Mutating a minibinder against ribosomal silencing factor RsfS

The target is ribosomal silencing factor RsfS from Actinomycetota.

Target sequence: MLDTKEIVRIATYKAYEKKAENIIVLDLRNLLSITDYFVICEGKNERQVDYISDFIQEKLREKKEKPIGVEGKGKNGWILLDYGSVVIHVFTTEVRDYYQIERLWKDAPQIEWEENPKHKV

Starting binder sequence: SKFKAAVEAFFEAKDFYKGLGKLEDALPLLKALARRAVIIYKEEGGEDAEEEWEEIASEEDPAEAVERLVELVEELRREMQ

A model of the two together, with the target as the first chain:
Amino acid sequence: MLDTKEIVRIATYKAYEKKAENIIVLDLRNLLSITDYFVICEGKNERQVDYISDFIQEKLREKKEKPIGVEGKGKNGWILLDYGSVVIHVFTTEVRDYYQIERLWKDAPQIEWEENPKHKV
Amino acid sequence: SKFKAAVEAFFEAKDFYKGLGKLEDALPLLKALARRAVIIYKEEGGEDAEEEWEEIASEEDPAEAVERLVELVEELRREMQ
């Protein structure tokens, strides 16, 4: 079982590997007690949204992480992967602009989804 | 409690998208939040309501699905009292 930050790392890196754009992580720990992070990203079309979602799920399953829920499909322009402490949203660009999900909990800080190696030196 | 927080998150999302006039389009998020409330309800001593959630999740009419999700979450809140 992975810790929460490892789930975020896999989700963001695998989305990036499949050419997802505008990848952000919202820190919800101070706003909600039911989850720690949203990972939000977008693909250019419905097929890419399916591919990004499938790839993230595949890589998390290899690490023995199974979602507690999956909602939506690429045809809807929005797939939601619920991993408990991390909820992953994959949108088409158009649907992301339409739903404005990052405004729902508008005070959530965005965090960087990878650590800067120079900072550790 | 985590159950109270899950119910609040569900209604906050519902009200946000209702205010945008996009309530039915937010069904993926509303389903996920309602399922979270169902799971936590059971963890905190309530009866298992997952079958009811799954029946609603298979609803083909988005407006009906939203209405039934709201009814489910309100029912769980009342029963937890």

All structures here are computer models, and every effect on binding is predicted from them rather than measured.

Problem: With the starting binder as the reference, is its p.Leu33Gln+p.Ile39Pro variant predicted to bind RsfS less or more avidly?

Solution: Less avidly. In binder helix 2, Leu33 grazes target Ile34, whereas Gln33 grazes target Trp105, and Pro39 loses Ile39's faint contact with target Ile68. Binder Glu12 and Trp53 also let go of target Trp105 and Glu71, respectively. Proline may disturb the helix, though its effect cannot be separated from glutamine's.

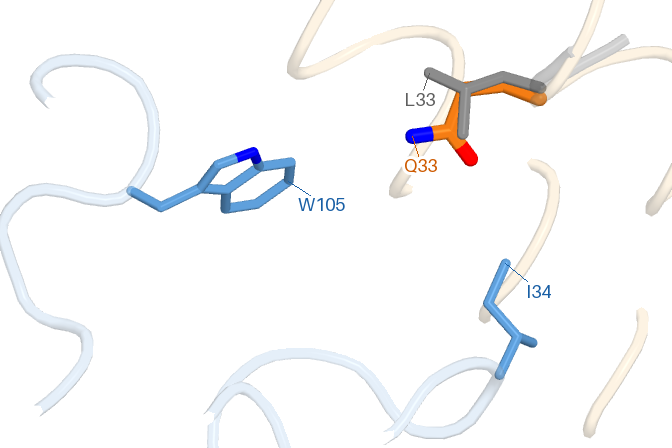
Binder p.Leu33Gln beside target Ile34 and Trp105, with the old side chain gray, the new one orange and target residues blue. In every panel, a dashed line is a polar contact in that particular model; the discussion ignores those that don't recur across predictions.

Problem: Does p.Ala9Glu+p.Leu29Phe show enhanced predicted affinity over the reference?

Solution: No, diminished. In helix 1, Glu9 replaces a marginal alanine contact with hydrogen bonds to target Ser33 and the Ile34 backbone. In helix 2, Phe29 keeps leucine's partners, target Trp78 and Leu80, and adds Phe38, His89, Ile101 and Trp105. Binder Glu12, however, loses its hydrogen bond to target Trp105. Crowding or partial burial of the new charge may outweigh the added contacts.

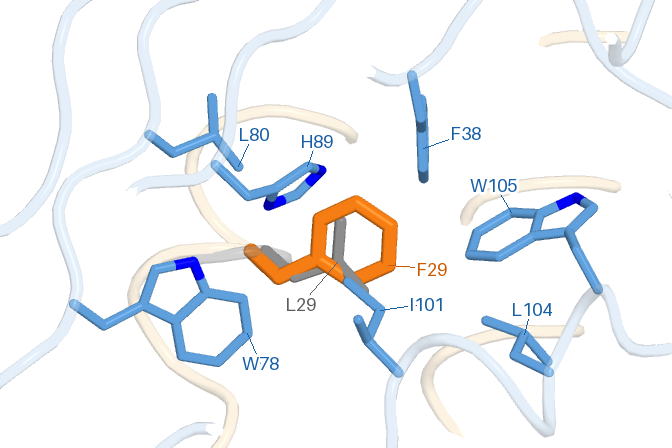
Binder p.Leu29Phe among target Phe38, Trp78, Leu80, His89, Ile101 and Trp105.

Problem: Would swapping the reference for p.Ala9Ile+p.Ala26Arg be expected to improve our hit?

Solution: No, a large setback is predicted. Binder Ala9 lightly touches target Leu32, Ile34 and Trp105, while Ala26 in helix 2 skims target Trp78 and Tyr99. The variant cannot be placed reliably, so its contacts are unknown. One or both sites may lack room for a larger side chain.

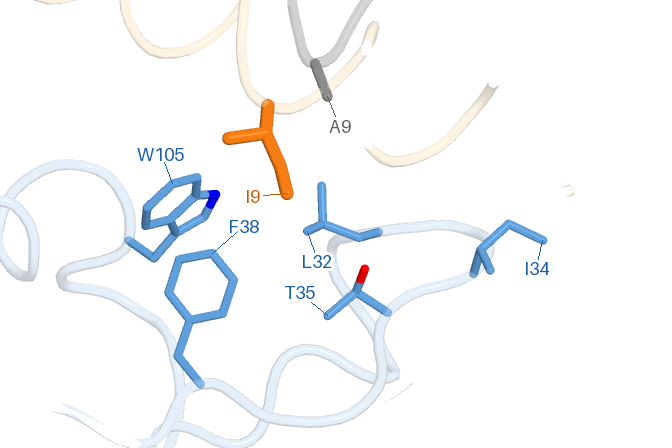
Binder p.Ala9Ile near target Leu32, Ile34 and Trp105.

Problem: Indicate whether p.Lys22Ala+p.Arg36Ser raises, lowers or preserves predicted binding.

Solution: It lowers it. In helix 2, Arg36 forms a salt bridge with target Asp82 and hydrogen bonds to the target backbone at Ile34 and Gly84; Ser36 merely rests against Ile34. Ala22 touches target Tyr99 but lacks lysine's hydrogen bond to the target Tyr98 backbone. Gains elsewhere, including a salt bridge from binder Lys31 to target Glu71, apparently fail to compensate.

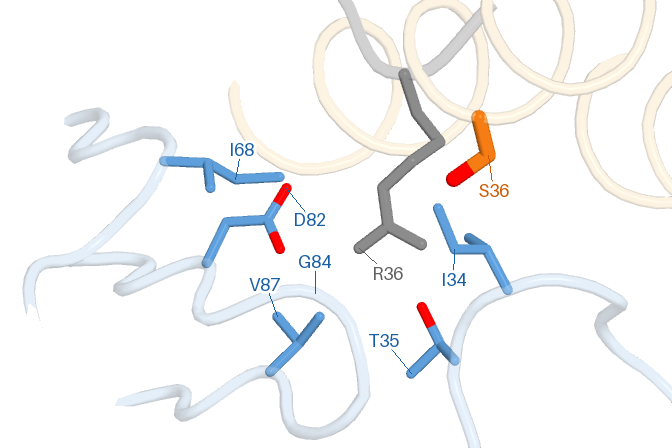
Binder p.Arg36Ser with target Ile34, Asp82 and Gly84.

Problem: Should we expect p.Ala9Phe+p.Phe16Val to bind less or more avidly than the reference?

Solution: Far less avidly, by prediction. No dependable bound arrangement emerges. In the reference, Phe16 of helix 1 lies against target Arg103 and Leu104. Valine may cover that patch poorly, and a ring at binder position 9 may be too bulky, but either mutation could be responsible.

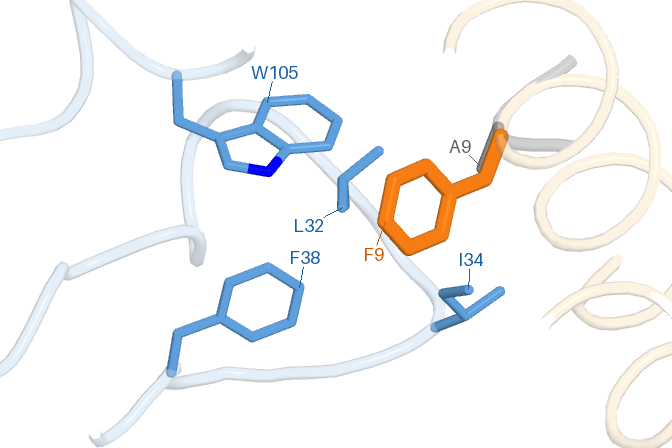
Binder p.Ala9Phe near target Leu32, Ile34, Phe38 and Trp105.

Problem: Does p.Phe16Ala+p.Ala32Ile have enhanced computed affinity over the reference?

Solution: No, diminished. The variant removes the ring facing target Arg103 and Leu104 and enlarges Ala32, which sits in helix 2 against target Leu80. Lost coverage and crowding are both plausible, but the modelled placement is too uncertain to tell.

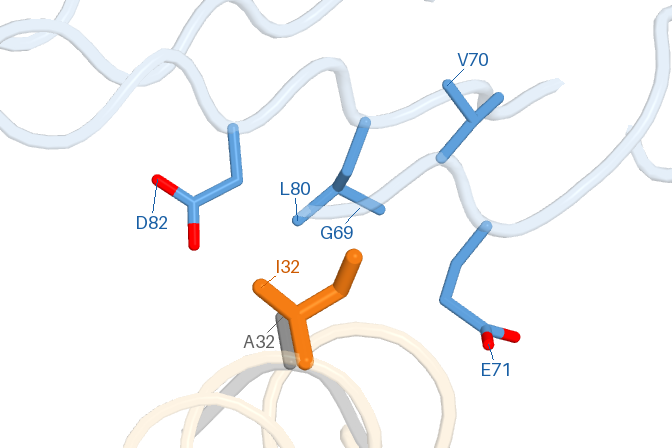
Binder p.Ala32Ile beside target Gly69, Glu71, Leu80 and Asp82.

Problem: Would replacing the reference with p.Pro28Ile+p.Val38Ala improve predicted binding?

Solution: Yes, a large improvement. Pro28 in helix 2 meets target Glu71 and Trp78; Ile28 keeps both and reaches target Gly72, Asn76 and Leu80. Binder position 38 has no lasting target contact before or after. Isoleucine probably fills this surface better and may steady the helix, although neither mutation is tested alone. Both carry forward into the new reference.

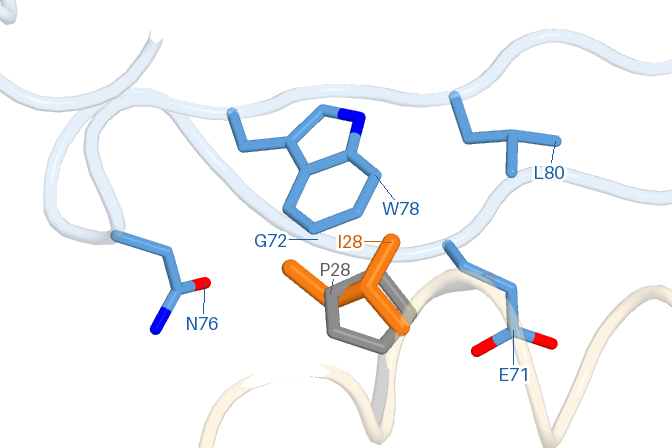
Binder p.Pro28Ile with target Glu71, Gly72, Asn76, Trp78 and Leu80.

Problem: Indicate whether p.Ala5Gln+p.Arg36Ala raises, lowers or preserves modelled binding relative to this reference.

Solution: It lowers it sharply. Gln5 in helix 1 hydrogen-bonds to target Ser33, which alanine only brushes. Ala36 touches target Ile34 but gives up arginine's salt bridge to target Asp82 and its backbone hydrogen bonds. The gain at Ser33 seems a poor substitute for that network.

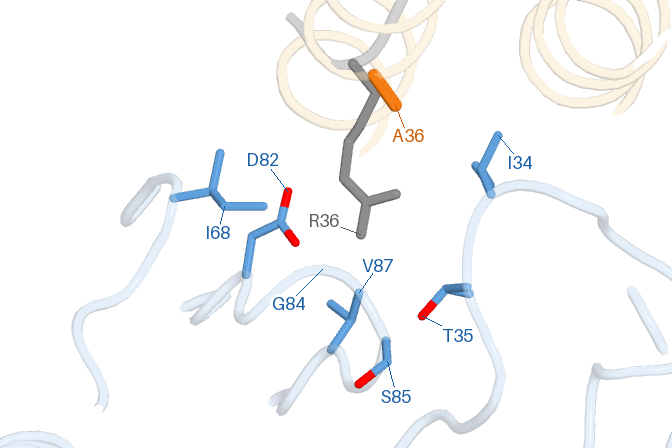
Binder p.Arg36Ala near target Ile34, Asp82 and Gly84.

Problem: Can you tell whether p.Ile40Phe+p.Ser58Ala is predicted to bind less or more avidly than the reference?

Solution: About equally avidly. Phe40 in helix 2 leans on target Ile34 as isoleucine does, and position 58 in helix 3 has no stable target contact either way. Binder Ala13 slips off target Leu104. Either hydrophobic residue seems adequate at position 40, and the reference stays.

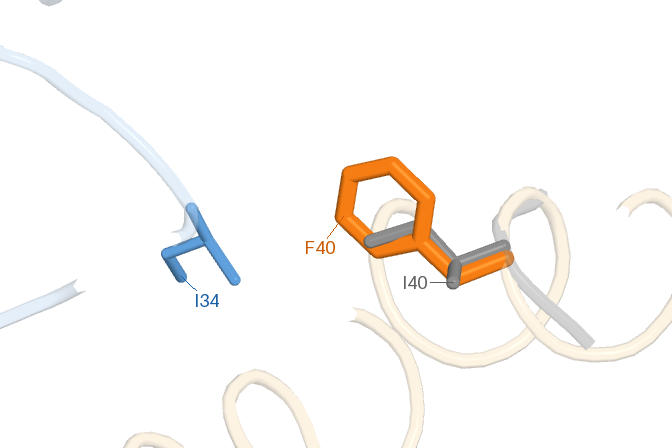
Binder p.Ile40Phe beside target Ile34.

Problem: Does p.Leu29Phe+p.Arg36His show enhanced predicted affinity over the reference?

Solution: No, greatly diminished. Phe29 extends beyond leucine's partner, target Trp78, to Phe38, His89, Ile101, Leu104 and Trp105. His36 hydrogen-bonds to target Asp82, but the salt bridge and the bonds to the target backbone disappear. Shorter and mostly neutral, histidine probably cannot stand in for arginine, though the bulky Phe29 may also contribute.

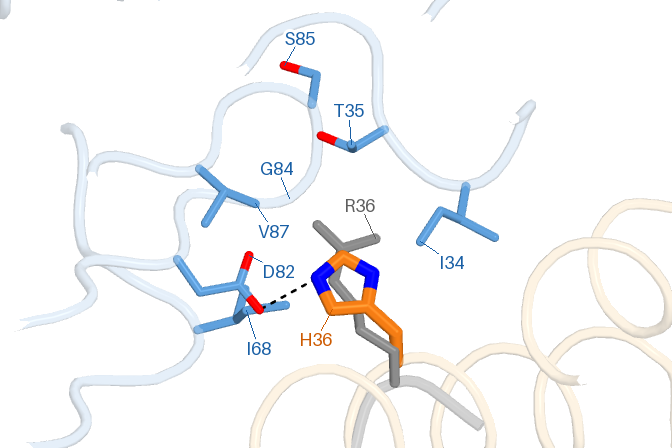
Binder p.Arg36His with target Ile34, Asp82 and Gly84.

Problem: Would exchanging the reference for p.Phe16Tyr+p.Arg36Lys improve our hit in the models?

Solution: No, a setback. Tyr16 retains contact with target Arg103 and Leu104 and adds a hydrogen bond to the target Gln100 backbone. Lys36 keeps the links to target Asp82 and Gly84 but loses the hydrogen bond to the Ile34 backbone. Arginine's branched head may matter beyond its charge, although a cost from tyrosine cannot be excluded.

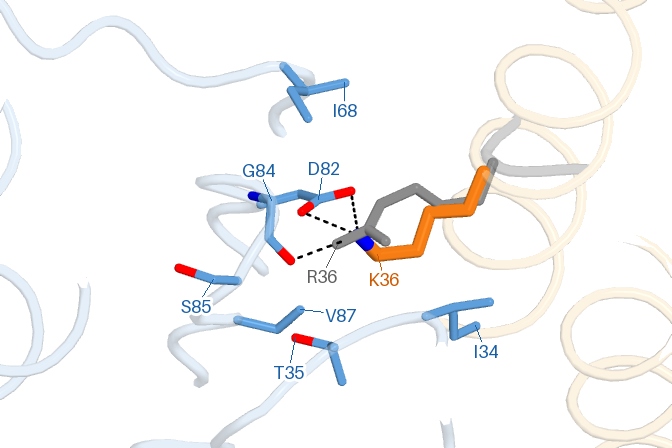
Binder p.Arg36Lys beside target Ile34, Asp82 and Gly84.

Problem: State whether p.Lys2Leu+p.Ile28Phe raises, lowers or preserves predicted binding.

Solution: It lowers it. Leu2 in helix 1 settles against target Ser33 and Ile34, which lysine hardly reaches. Phe28 keeps most of isoleucine's partners but loses target Leu80. At target Glu71, binder Trp53 loses contact while Lys31 gains a salt bridge. A flat ring may fit here less well than a branched chain.

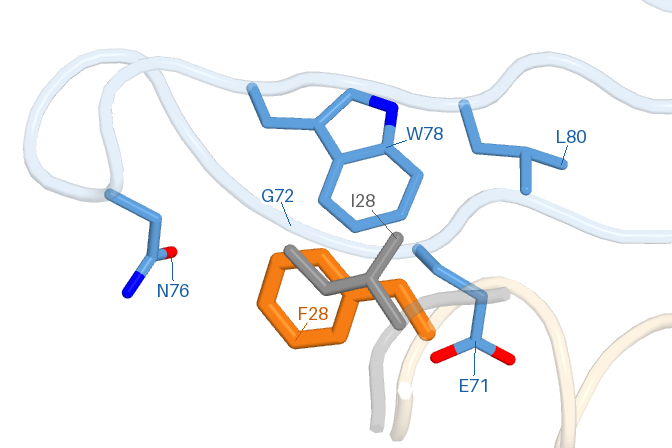
Binder p.Ile28Phe among target Glu71, Asn76, Trp78 and Leu80.

Problem: Is p.Phe16Thr+p.Ile28Thr expected to bind less or more avidly than the reference?

Solution: Far less avidly, the models suggest. Thr16 keeps target Leu104 but loses Arg103, and Thr28 retains only target Glu71 and Trp78. Binder Glu12's hydrogen bond to target Trp105 also goes. Small, polar threonines probably bury too little of these patches.

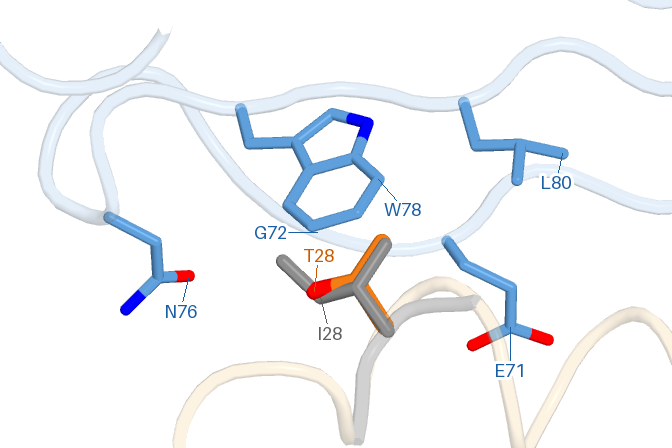
Binder p.Ile28Thr near target Glu71, Asn76, Trp78 and Leu80.

Problem: Does p.Ala5Leu+p.Ile28Glu show enhanced modelled affinity over the reference?

Solution: No, much diminished. With no trustworthy bound structure, contacts cannot settle why. Leucine enlarges a residue that only skims target Ser33 and Ile34. Glutamate replaces a hydrophobic side chain beside target Glu71, Trp78 and Leu80, where repulsion and charge burial could both be costly.

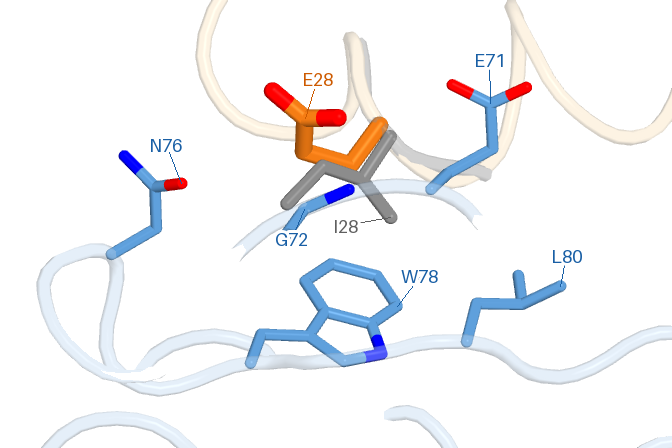
Binder p.Ile28Glu with target Glu71, Trp78 and Leu80.

Problem: Would swapping the reference for p.Leu30Tyr+p.Glu79Arg be expected to improve our hit?

Solution: Yes, an improvement is predicted. Neither position 30 in helix 2 nor position 79 in helix 4 touches the target consistently, before or after. Binder Ala26 gains contact with target Tyr99, while Ala13 loses target Leu104. These shifts do not clearly explain the result, which may be indirect. Both mutations join the reference.

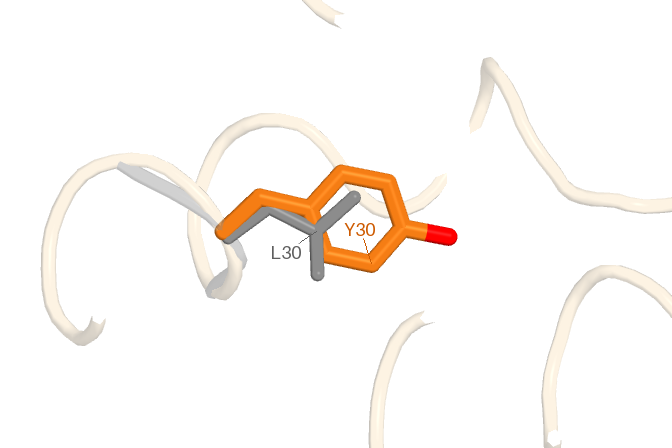
Binder p.Leu30Tyr, with no target residue near enough to draw.

Problem: Indicate whether p.Ile40Phe+p.Ser58Ala, applied to the updated reference, raises, lowers or preserves predicted binding.

Solution: It roughly preserves it. Phe40 again takes over isoleucine's contact with target Ile34, and position 58 stays out of the interface. The pair appears neutral in both backgrounds and is not retained.

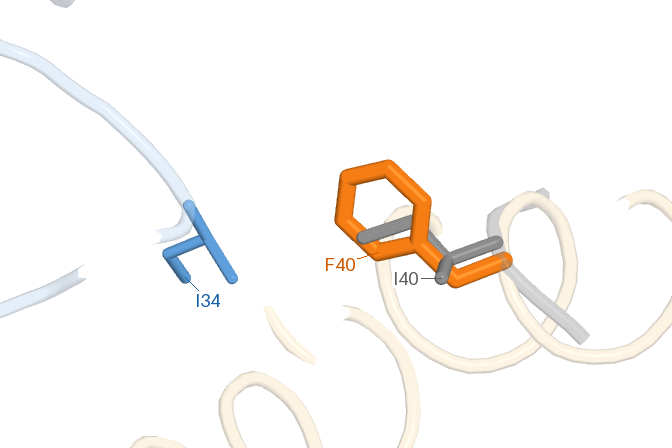
Binder p.Ile40Phe next to target Ile34.

Problem: Is p.Ala37Val+p.Ile40Phe predicted to bind less or more avidly than the reference?

Solution: About equally avidly. Position 37 in helix 2 makes no persistent target contact as alanine or valine. Phe40 maintains the contact with target Ile34, which binder Ala6 now also touches, without evident benefit. The reference is unchanged.

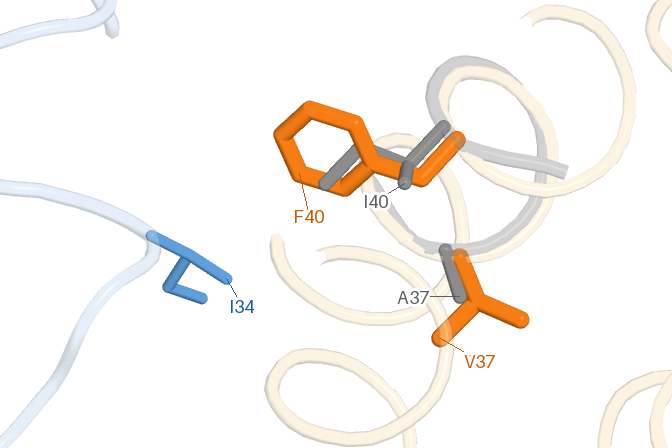
Binder p.Ala37Val+p.Ile40Phe with target Ile34.

Problem: Does p.Tyr17Trp+p.Leu29Val show enhanced computed affinity over the reference?

Solution: No, strongly diminished. Trp17 in helix 1 preserves tyrosine's contact and backbone hydrogen bond with target Tyr99 and adds target Ile101 and Leu104. The shorter Val29 keeps target Trp78 but loses Ile101. Binder Glu12 and Ile28 also lose target Trp105 and Asn76, respectively, suggesting that the redistributed bulk unsettles the wider fit.

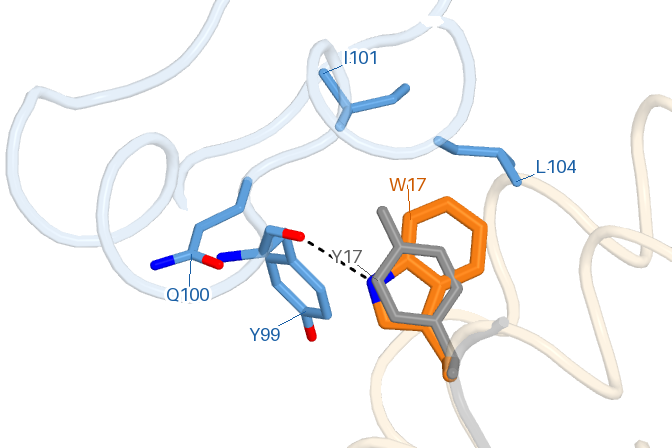
Binder p.Tyr17Trp beside target Tyr99, Gln100, Ile101 and Leu104.

Problem: Would replacing the reference with p.Asp25Leu+p.Ile40Trp improve predicted binding?

Solution: No, a setback. Leu25 in helix 2 still lies against target Tyr98 and Tyr99, and its backbone still bonds to Tyr99, but aspartate's hydrogen bond to Tyr98 is gone. Trp40 fails to hold isoleucine's contact with target Ile34. Either loss could account for the decline.

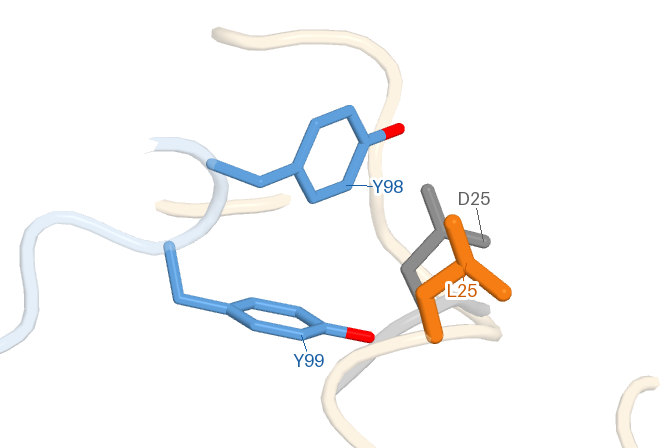
Binder p.Asp25Leu with target Tyr98 and Tyr99.

The best design overall carries p.Pro28Ile+p.Leu30Tyr+p.Val38Ala+p.Glu79Arg. It is predicted to bind far better than the starting binder, and its interface is modelled with confidence.

Final binder sequence: SKFKAAVEAFFEAKDFYKGLGKLEDALILYKALARRAAIIYKEEGGEDAEEEWEEIASEEDPAEAVERLVELVEELRRRMQ

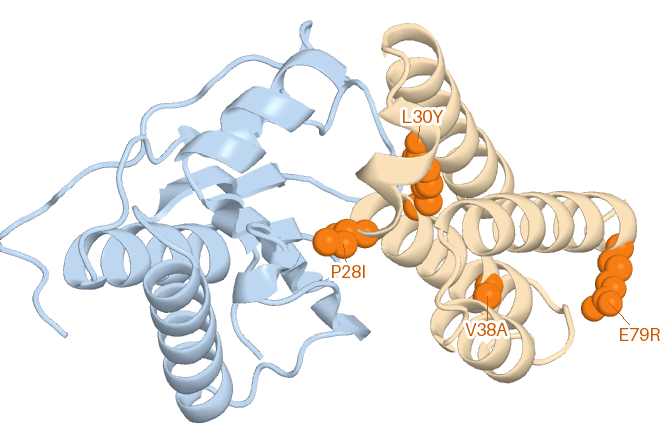
The whole final complex, with the target pale blue, the binder pale orange and side chains that differ from the start as orange spheres.

The predictions favor an interface built around binder helix 2, although paired mutations make each single-position preference an inference. Position 28 does best with branched, hydrophobic isoleucine against target Trp78, Leu80 and their neighbors. Position 36 does best with arginine, which joins target Asp82 to the nearby target backbone; variants with serine, alanine, histidine or even lysine all fare worse.

Around these, the predictions favor a medium-sized leucine at binder position 29, a small alanine at 32 and a hydrogen-bonding aspartate at 25, with Lys22 also bonding to target Tyr98. Helix 1 contributes aromatic Phe16 against target Arg103 and Leu104, Tyr17 against target Tyr99, and a hydrogen bond from Glu12 to target Trp105. Position 40 accepts isoleucine or phenylalanine, and the Tyr30 and Arg79 pair helps without steady target contact.

The models argue against enlarging binder Ala9, shrinking Phe16, placing polar, acidic or aromatic residues at position 28, and trading Arg36's polar network for extra contacts elsewhere.